# Side-chain swaps in a minibinder for CheW

The target is the chemotaxis protein CheW: MADKQVVVFRILSEEYGLEISGIQEIVRYQDITRIPEAPLFIKGIVNLRGQVIPVVDLKRRFYQVDSQVTEDTRIVVVKVDDKTIGIIADEVSEVLRIPEEAIEPTPTLLNSFNQSGIIGVGKLEGRLLILLDLENTLSSEELNEIKKVV

The starting binder is: ERYYLGFSKEEWKEGGKYLAEVIKEVAKEEGIEVDESAKTLKEAFDVLKKNPKLREAVMKRLAKIAIEGEGQYANFLINLIDNPEDLKKVQ

The two are predicted to dock like this:
């Protein structure tokens, strides 16, 4: 089986991985224009080379805390359900190749927390990565809310 | 016509020029001799195909650029180098 290449990023103290094939680019944090009455998980919008992109705050979505911007903060630009969406990351640390056998499914996490979109947990050299598939992490209703912003 | 990872055909051409420059810089820094120069995406891929050590060094450089948020083409190029069959989608 071919290895997966993932971008490793951090939200709070936890490391996450997204397949690089779903990522358009990673950019430095830009001031986000807030949208009145948008759901809390939608931080707002940014303009990326003339394209208006909604920005999702996964820290707010997963942990119900506000994002805090630092020099390490990045926006990971991804394609989800034919939409371009920015994801706020506290840090992006590396691009890492993960063999399929190092990925362990976590059915308890999928069932207990109703957090669809977690593919599994990658175990590499004393590290645990929460592997996400954003097309399954955001609900149809959440994707519709994001569509309304733009 | 579809854009590969959100980039147009014009941006793919610029990405090829960018990759060629990265190859030149990395080869010089690593002391790796390159028999050919490249100007296009296909030519750059041919150079990397012939030089596995250079390919690895270039991939490491592109990964660093991508995560620092400083190069709009870096992530796109990593995906293409890792999936060379997709090259026909950008030609």
């Amino acid at each position: 089986m071919a290895d997966k290449q993932v971008v490793v990023f951090r939200i709070l103290s936890e490391e996450y991985g997204l397949e690089i094939s779903g990522i358009q680019e990673i950019v430095r944090y830009q001031d986000i224009t807030r949208i009145p009455e948008a759901p809390l998980f939608i931080k707002g919008i940014v303009n990326l080379r003339g394209q208006v992109i909604p920005v999702v705050d996964l820290k707010r979505r997963f942990y119900q805390v506000d994002s805090q911007v630092t020099e390490d903060t990045r926006i990971v630009v991804v394609k989800v359900d034919d939409k371009t969406i920015g994801i706020i990351a506290d840090e992006v640390s590396e691009v890492l190749r993960i063999p399929e056998e190092a990925i362990e499914p976590t059915p308890t996490l999928l069932n207990s927390f109703n957090q669809s979109g977690i593919i599994g947990v990658g175990k590499l050299e004393g590290r645990l990565l929460i592997l996400l598939d954003l097309e399954n992490t955001l609900s149809s209703e959440e994707l519709n809310e994001i569509k309304k912003v733009v | 016509e579809r854009y590969y990872l959100g980039f147009s055909k014009e941006e793919w051409k610029e990405g090829g020029k960018y990759l060629a420059e990265v190859i030149k810089e990395v080869a010089k820094e690593e002391g790796i001799e390159v028999d050919e120069s490249a100007k296009t995406l296909k030519e750059a891929f041919d150079v990397l195909k012939k030089n596995p050590k250079l390919r690895e060094a270039v991939m490491k450089r592109l990964a660093k650029i991508a995560i620092e948020g400083e190069g709009q083409y870096a992530n796109f190029l990593i995906n293409l180098i890792d999936n060379p069959e997709d090259l026909k989608k950008v030609q």

All structures and binding outcomes here are computed predictions, with no experiments behind them.

Mutant 1. Is predicted binding worse or better with the binder swaps methionine 59 to valine, isoleucine 67 to tryptophan and asparagine 75 to alanine? Result: much worse. No reliable complex emerges. Originally, Ile67 rests on the target strand Val92 to Glu94, and Asn75 hydrogen-bonds to the backbone of target Ile23. Tryptophan may crowd the strand, and alanine lacks the bonding amide.

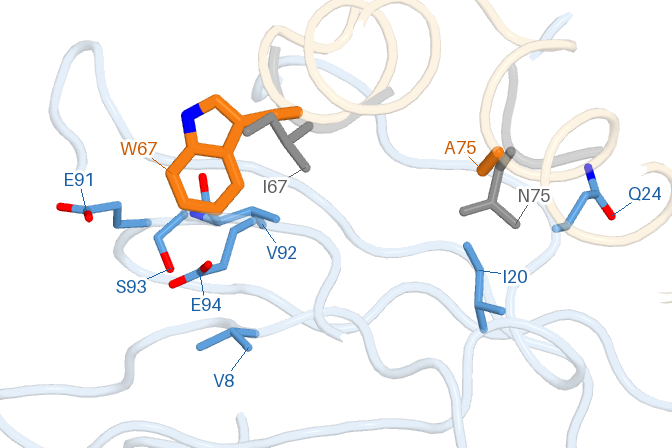
Isoleucine 67 to tryptophan and asparagine 75 to alanine on the earlier pose, with old side chains gray, new ones orange and target residues, including Ile20 and Val92, blue. Each close-up shows one of several predicted models, with close polar atoms joined by dashes; the text follows the consensus of the predictions, so the two can differ.

Mutant 2. What do glutamate 70 to tryptophan, glutamine 72 to leucine and asparagine 79 to tyrosine do to predicted affinity? Result: they lower it sharply. The binder's placement becomes uncertain, perhaps because the swaps remove both Glu70's salt bridge to target Arg28 and Gln72's hydrogen bond to target Arg49.

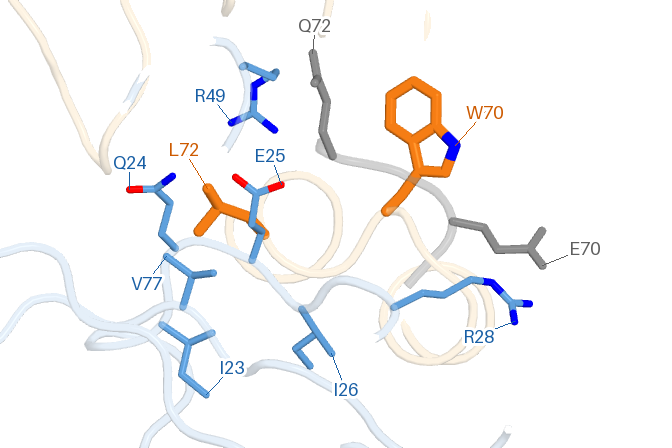
Glutamine 72 to leucine and glutamate 70 to tryptophan on the earlier pose, near target Arg28 and Arg49.

Mutant 3. After leucine 5 to phenylalanine, isoleucine 78 to leucine and asparagine 79 to tyrosine, how well is the binder expected to bind? Result: far better, making this the incumbent. In a loop, Phe5 settles against target Ser21 and Ile23, which leucine only grazed. On helix 4, Leu78 reaches target Val95 as well as Ile20, Tyr79 trades backbone hydrogen bonds for packing on target Ile20 and Ser21, and Asp82 gains contact with target Gln5. Fuller coverage of this largely hydrophobic patch probably helps, though no swap is isolated.

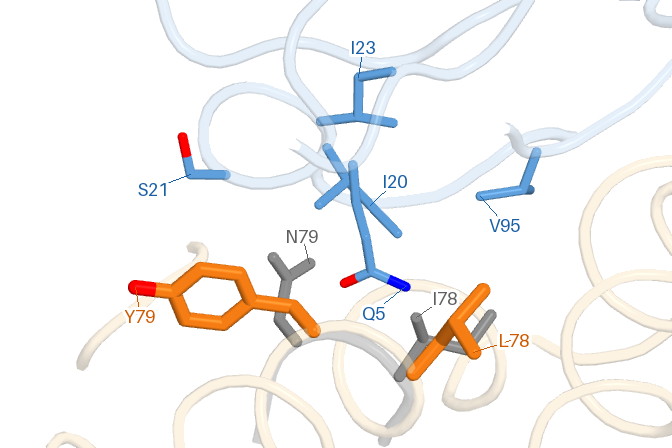
Asparagine 79 to tyrosine and isoleucine 78 to leucine, near target Ile20, Ser21 and Val95.

Mutant 4. How does the mutant with alanine 63 to tryptophan, isoleucine 67 to arginine and glutamine 72 to tyrosine fare against the incumbent? Result: far worse in prediction. Trp63, on helix 3, touches more of CheW, but Arg67 loses target Glu94, Tyr72 loses the hydrogen bond to target Arg49, and Leu78 leaves target Val95. The added bulk apparently cannot compensate.

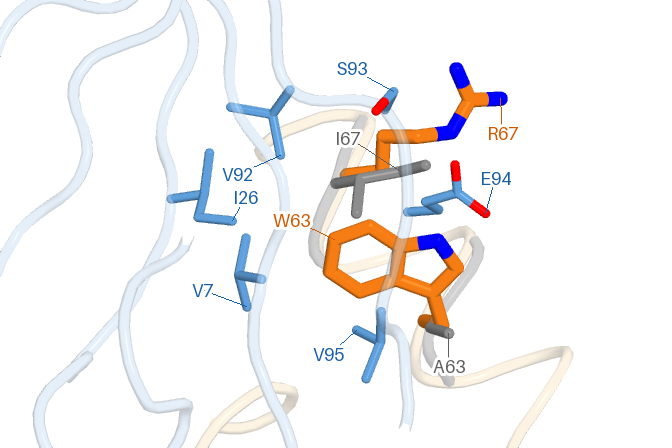
Isoleucine 67 to arginine and alanine 63 to tryptophan, along target Val92 to Val95.

Mutant 5. Where do glutamate 56 to aspartate, isoleucine 67 to tyrosine and tyrosine 79 to leucine land the binder relative to the incumbent? Result: far below it in predicted binding. No dependable pose appears. Glu56 has no lasting target contact, so disturbed packing at binder positions 67 and 79 is the likelier cause.

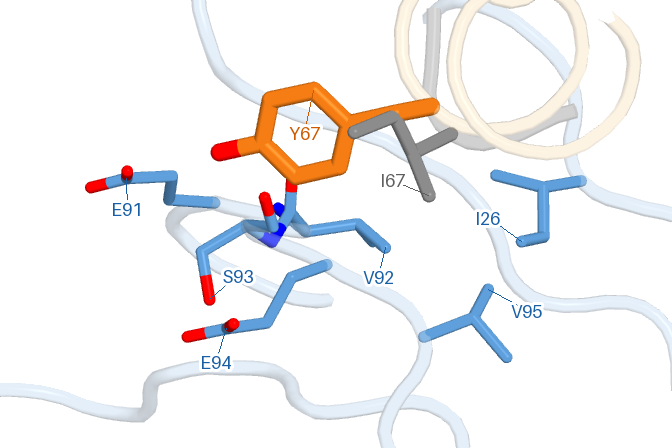
Isoleucine 67 to tyrosine on the earlier pose, beside target Val92 to Val95.

Mutant 6. Might phenylalanine 5 to methionine, leucine 78 to phenylalanine and tyrosine 79 to leucine be expected to weaken binding? Result: yes, much poorer binding is expected. Phe78 and Leu79 keep their positions' partners, but Met5 abandons target Ser21 and Ile23. Binder Asn75 also stops packing against Ile23, and Phe76 replaces Phe7 on target Gln24, suggesting that the early loop loosens.

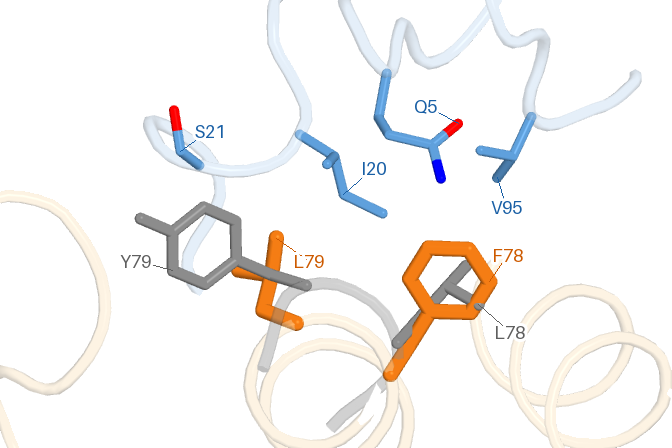
Leucine 78 to phenylalanine and tyrosine 79 to leucine, near target Gln5, Ile20, Ser21 and Val95.

Mutant 7. Is predicted binding worse or better with alanine 66 to proline? Result: much worse. Ala66 only brushes target Ile26, yet the mutant has no convincing docked position. Proline lacks a backbone amide hydrogen and probably distorts helix 3 right beside binder Ile67.

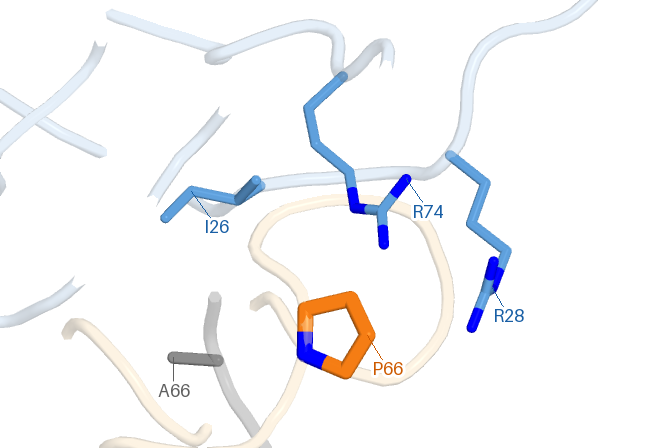
Alanine 66 to proline on the earlier pose, near target Ile26, Arg28 and Arg74.

Mutant 8. What do phenylalanine 7 to tyrosine, leucine 78 to lysine and asparagine 83 to glutamate do to computed affinity? Result: they lower it greatly. The complex becomes uncertain. In the incumbent, Phe7 leans on target Gln24 and Asn83 skims target Gln5. Lysine is the main suspect, bringing charge where Leu78 covers target Ile20 and Val95.

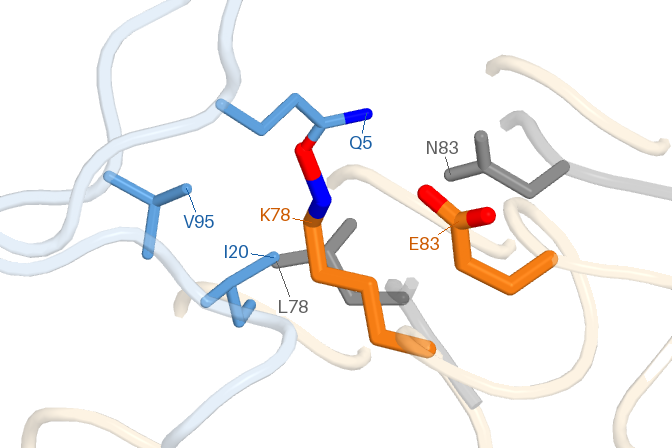
Leucine 78 to lysine and asparagine 83 to glutamate, near target Gln5, Ile20 and Val95.

Mutant 9. After arginine 2 to asparagine, how well is the binder expected to bind? Result: about as well as before, so the incumbent stays. Neither residue holds on to CheW from this loop position. Binder Ile67 loses contact with target Ser93 at no evident cost.

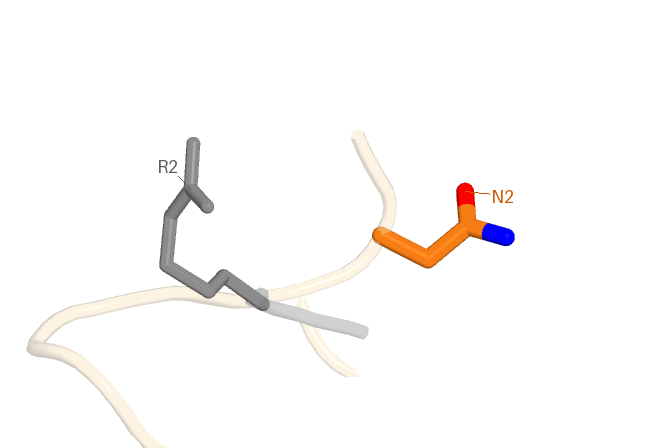
Arginine 2 to asparagine, with the old binder laid onto the new pose and no target residue nearby.

Mutant 10. How does the mutant with phenylalanine 5 to threonine, alanine 66 to tryptophan and glutamate 68 to tyrosine fare against the incumbent? Result: far worse in prediction. Its pose is unreliable. Threonine offers less surface to target Ser21 and Ile23, while the aromatics may crowd helix 3 where Glu68 makes a backbone hydrogen bond with target Arg28.

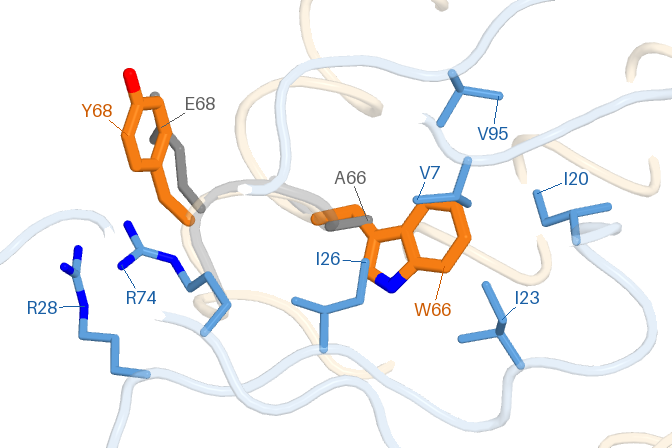
Alanine 66 to tryptophan and glutamate 68 to tyrosine, near target Ile26, Arg28 and Arg74.

Mutant 11. Where do isoleucine 67 to methionine, phenylalanine 76 to proline and asparagine 83 to tryptophan land the binder? Result: far below the incumbent in modelled binding. No clear binding mode remains. Phe76 and Asn83 hardly meet CheW, but proline may disrupt helix 4, and methionine may fit the target strand less snugly than Ile67.

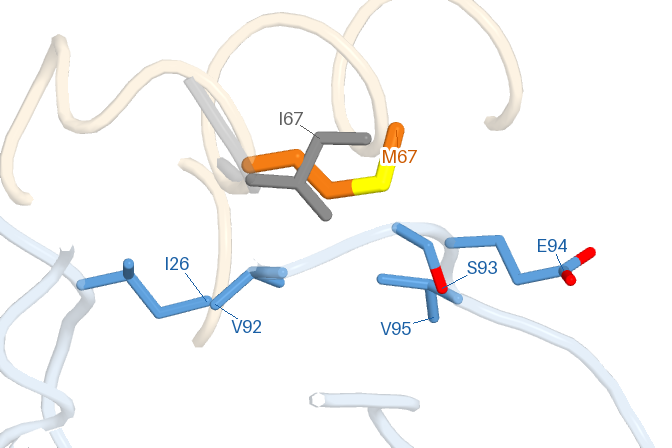
Isoleucine 67 to methionine, near target Ile26 and Val92 to Val95.

Mutant 12. Might asparagine 75 to leucine, tyrosine 79 to valine and aspartate 82 to asparagine be expected to weaken binding? Result: yes, a large loss is predicted. The binder cannot be placed with confidence. Leucine cannot reproduce Asn75's hydrogen bond to target Ile23, valine offers less packing surface, and neutral Asn82 cannot form the salt bridge with target Arg97.

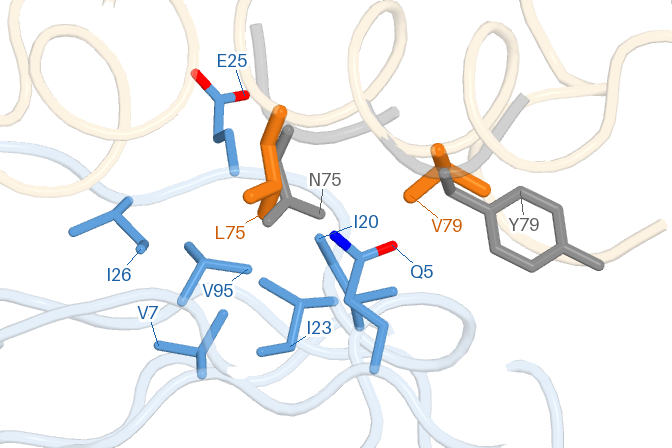
Asparagine 75 to leucine and tyrosine 79 to valine, near target Ile20 and Ile23.

Mutant 13. Is modelled binding worse or better with phenylalanine 5 to tyrosine, glutamate 56 to valine and aspartate 82 to leucine? Result: much worse. No trustworthy complex forms. Leu82 has no charge to pair with target Arg97, and Tyr5's hydroxyl may sit awkwardly by target Ser21 and Ile23.

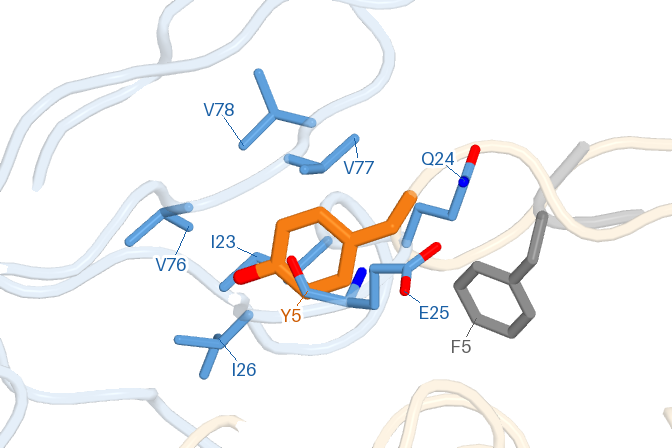
Phenylalanine 5 to tyrosine on the earlier pose, near target Ile23 to Ile26.

Mutant 14. What do glutamine 72 to methionine, tyrosine 79 to phenylalanine and aspartate 82 to isoleucine do to predicted affinity? Result: they lower it steeply. Met72 still touches target Arg49 but makes no hydrogen bond, Ile82 keeps target Gln5 but loses the Arg97 salt bridge, and Phe79 slips off target Ile20. Nonpolar contact seems a poor substitute for polar pairing.

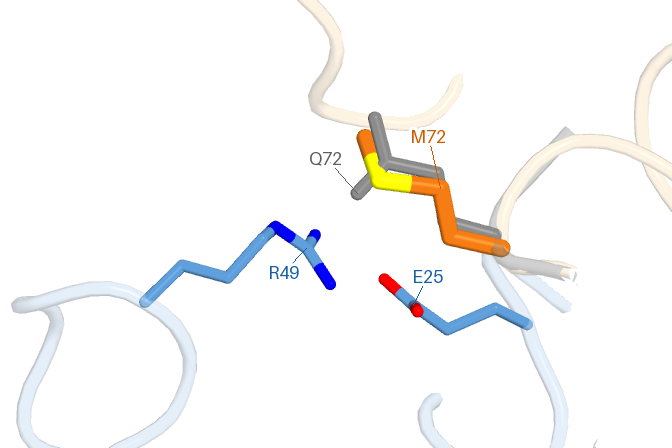
Glutamine 72 to methionine, beside target Glu25 and Arg49.

Mutant 15. After phenylalanine 76 to alanine, how well is the binder expected to bind? Result: better than before, and this becomes the incumbent. Both residues merely graze target Gln24, so the contacts do not explain the gain. Alanine's strong helical preference may steady helix 4.

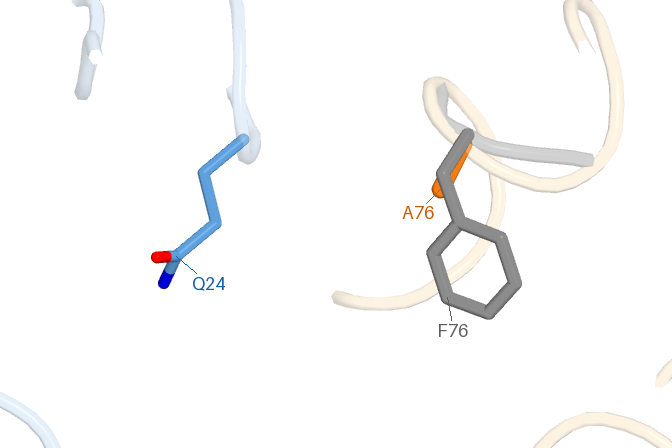
Phenylalanine 76 to alanine, beside target Gln24.

Mutant 16. How does the mutant with arginine 2 to asparagine, phenylalanine 45 to isoleucine and methionine 59 to lysine fare against the incumbent? Result: better in prediction, so all three swaps carry forward. Faint contacts disappear, from Arg2 to target Gln51 and from Met59 to target Gln5 and Arg97, while position 45 on helix 2 stays off the interface. Binder Phe5 and Asp82 also stop packing against target Ile23 and Gln5, respectively. These contacts leave the improvement unexplained.

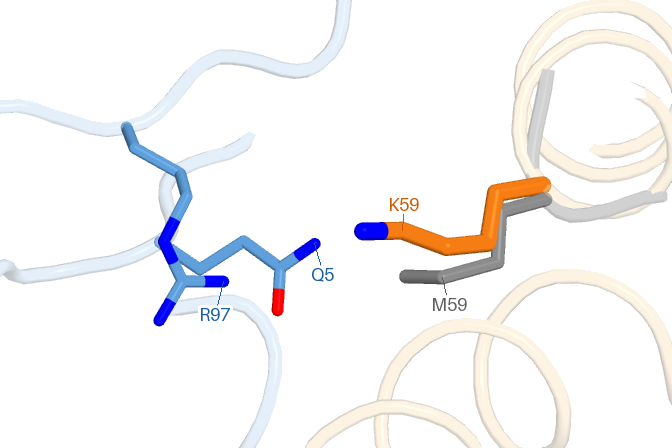
Methionine 59 to lysine, near target Gln5 and Arg97.

Mutant 17. Where do phenylalanine 5 to glutamine, alanine 63 to tryptophan and tyrosine 79 to glycine land the binder? Result: far below the incumbent in predicted binding. No credible pose survives. The rings covering target Ser21 are gone, glycine may loosen helix 4, and tryptophan may be too large where Ala63 meets target Val95.

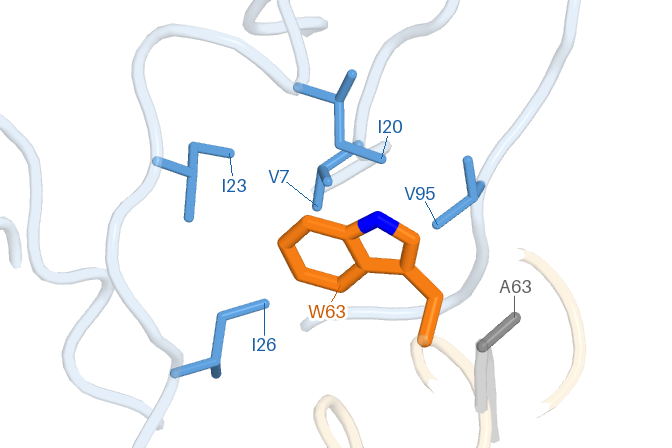
Alanine 63 to tryptophan, near target Val7, Ile26 and Val95.

The best design overall is mutant 16, which includes the swaps of mutants 3 and 15 and has a confidently modelled interface. It is predicted to bind far better than the start, and its sequence is: ENYYFGFSKEEWKEGGKYLAEVIKEVAKEEGIEVDESAKTLKEAIDVLKKNPKLREAVKKRLAKIAIEGEGQYANALLYLIDNPEDLKKVQ

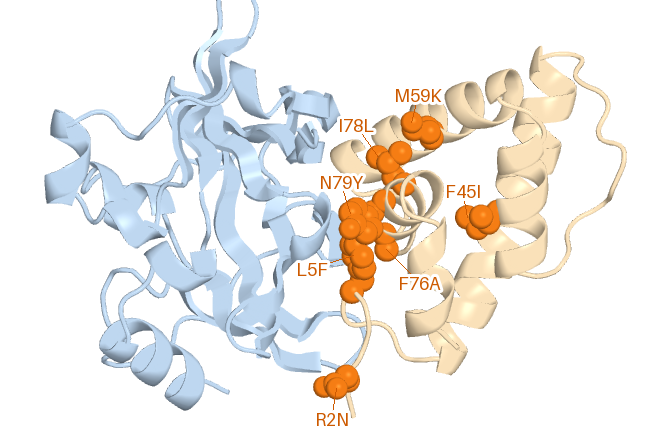
The final complex, with CheW pale blue, the binder pale orange and side chains that differ from the start as orange spheres.

What does CheW want from a binder? The predictions favor closely fitted hydrophobic packing: Leu78 and Tyr79 over target Ile20, Phe5 and Phe7 against target Ser21 and Gln24, and small Ala63 with branched Ile67 along target Val92 to Val95.

Around that patch, they favor polar partners: acidic Glu70 and Asp82 for target Arg28 and Arg97, the Gln72 amide for target Arg49, and the Asn75 amide for the target backbone at Ile20 and Ile23. Binder positions 67 and 68 add backbone hydrogen bonds with target Arg74 and Arg28, and alanine is preferred to phenylalanine at binder position 76.

The predictions argue against proline in the contacting helices, extra bulk on helix 3, charge at position 78, and hydrophobic replacements for the polar partners. Most of this advice rests on combined swaps, so the firmest single-residue lessons are to avoid Pro66 and keep Ala76.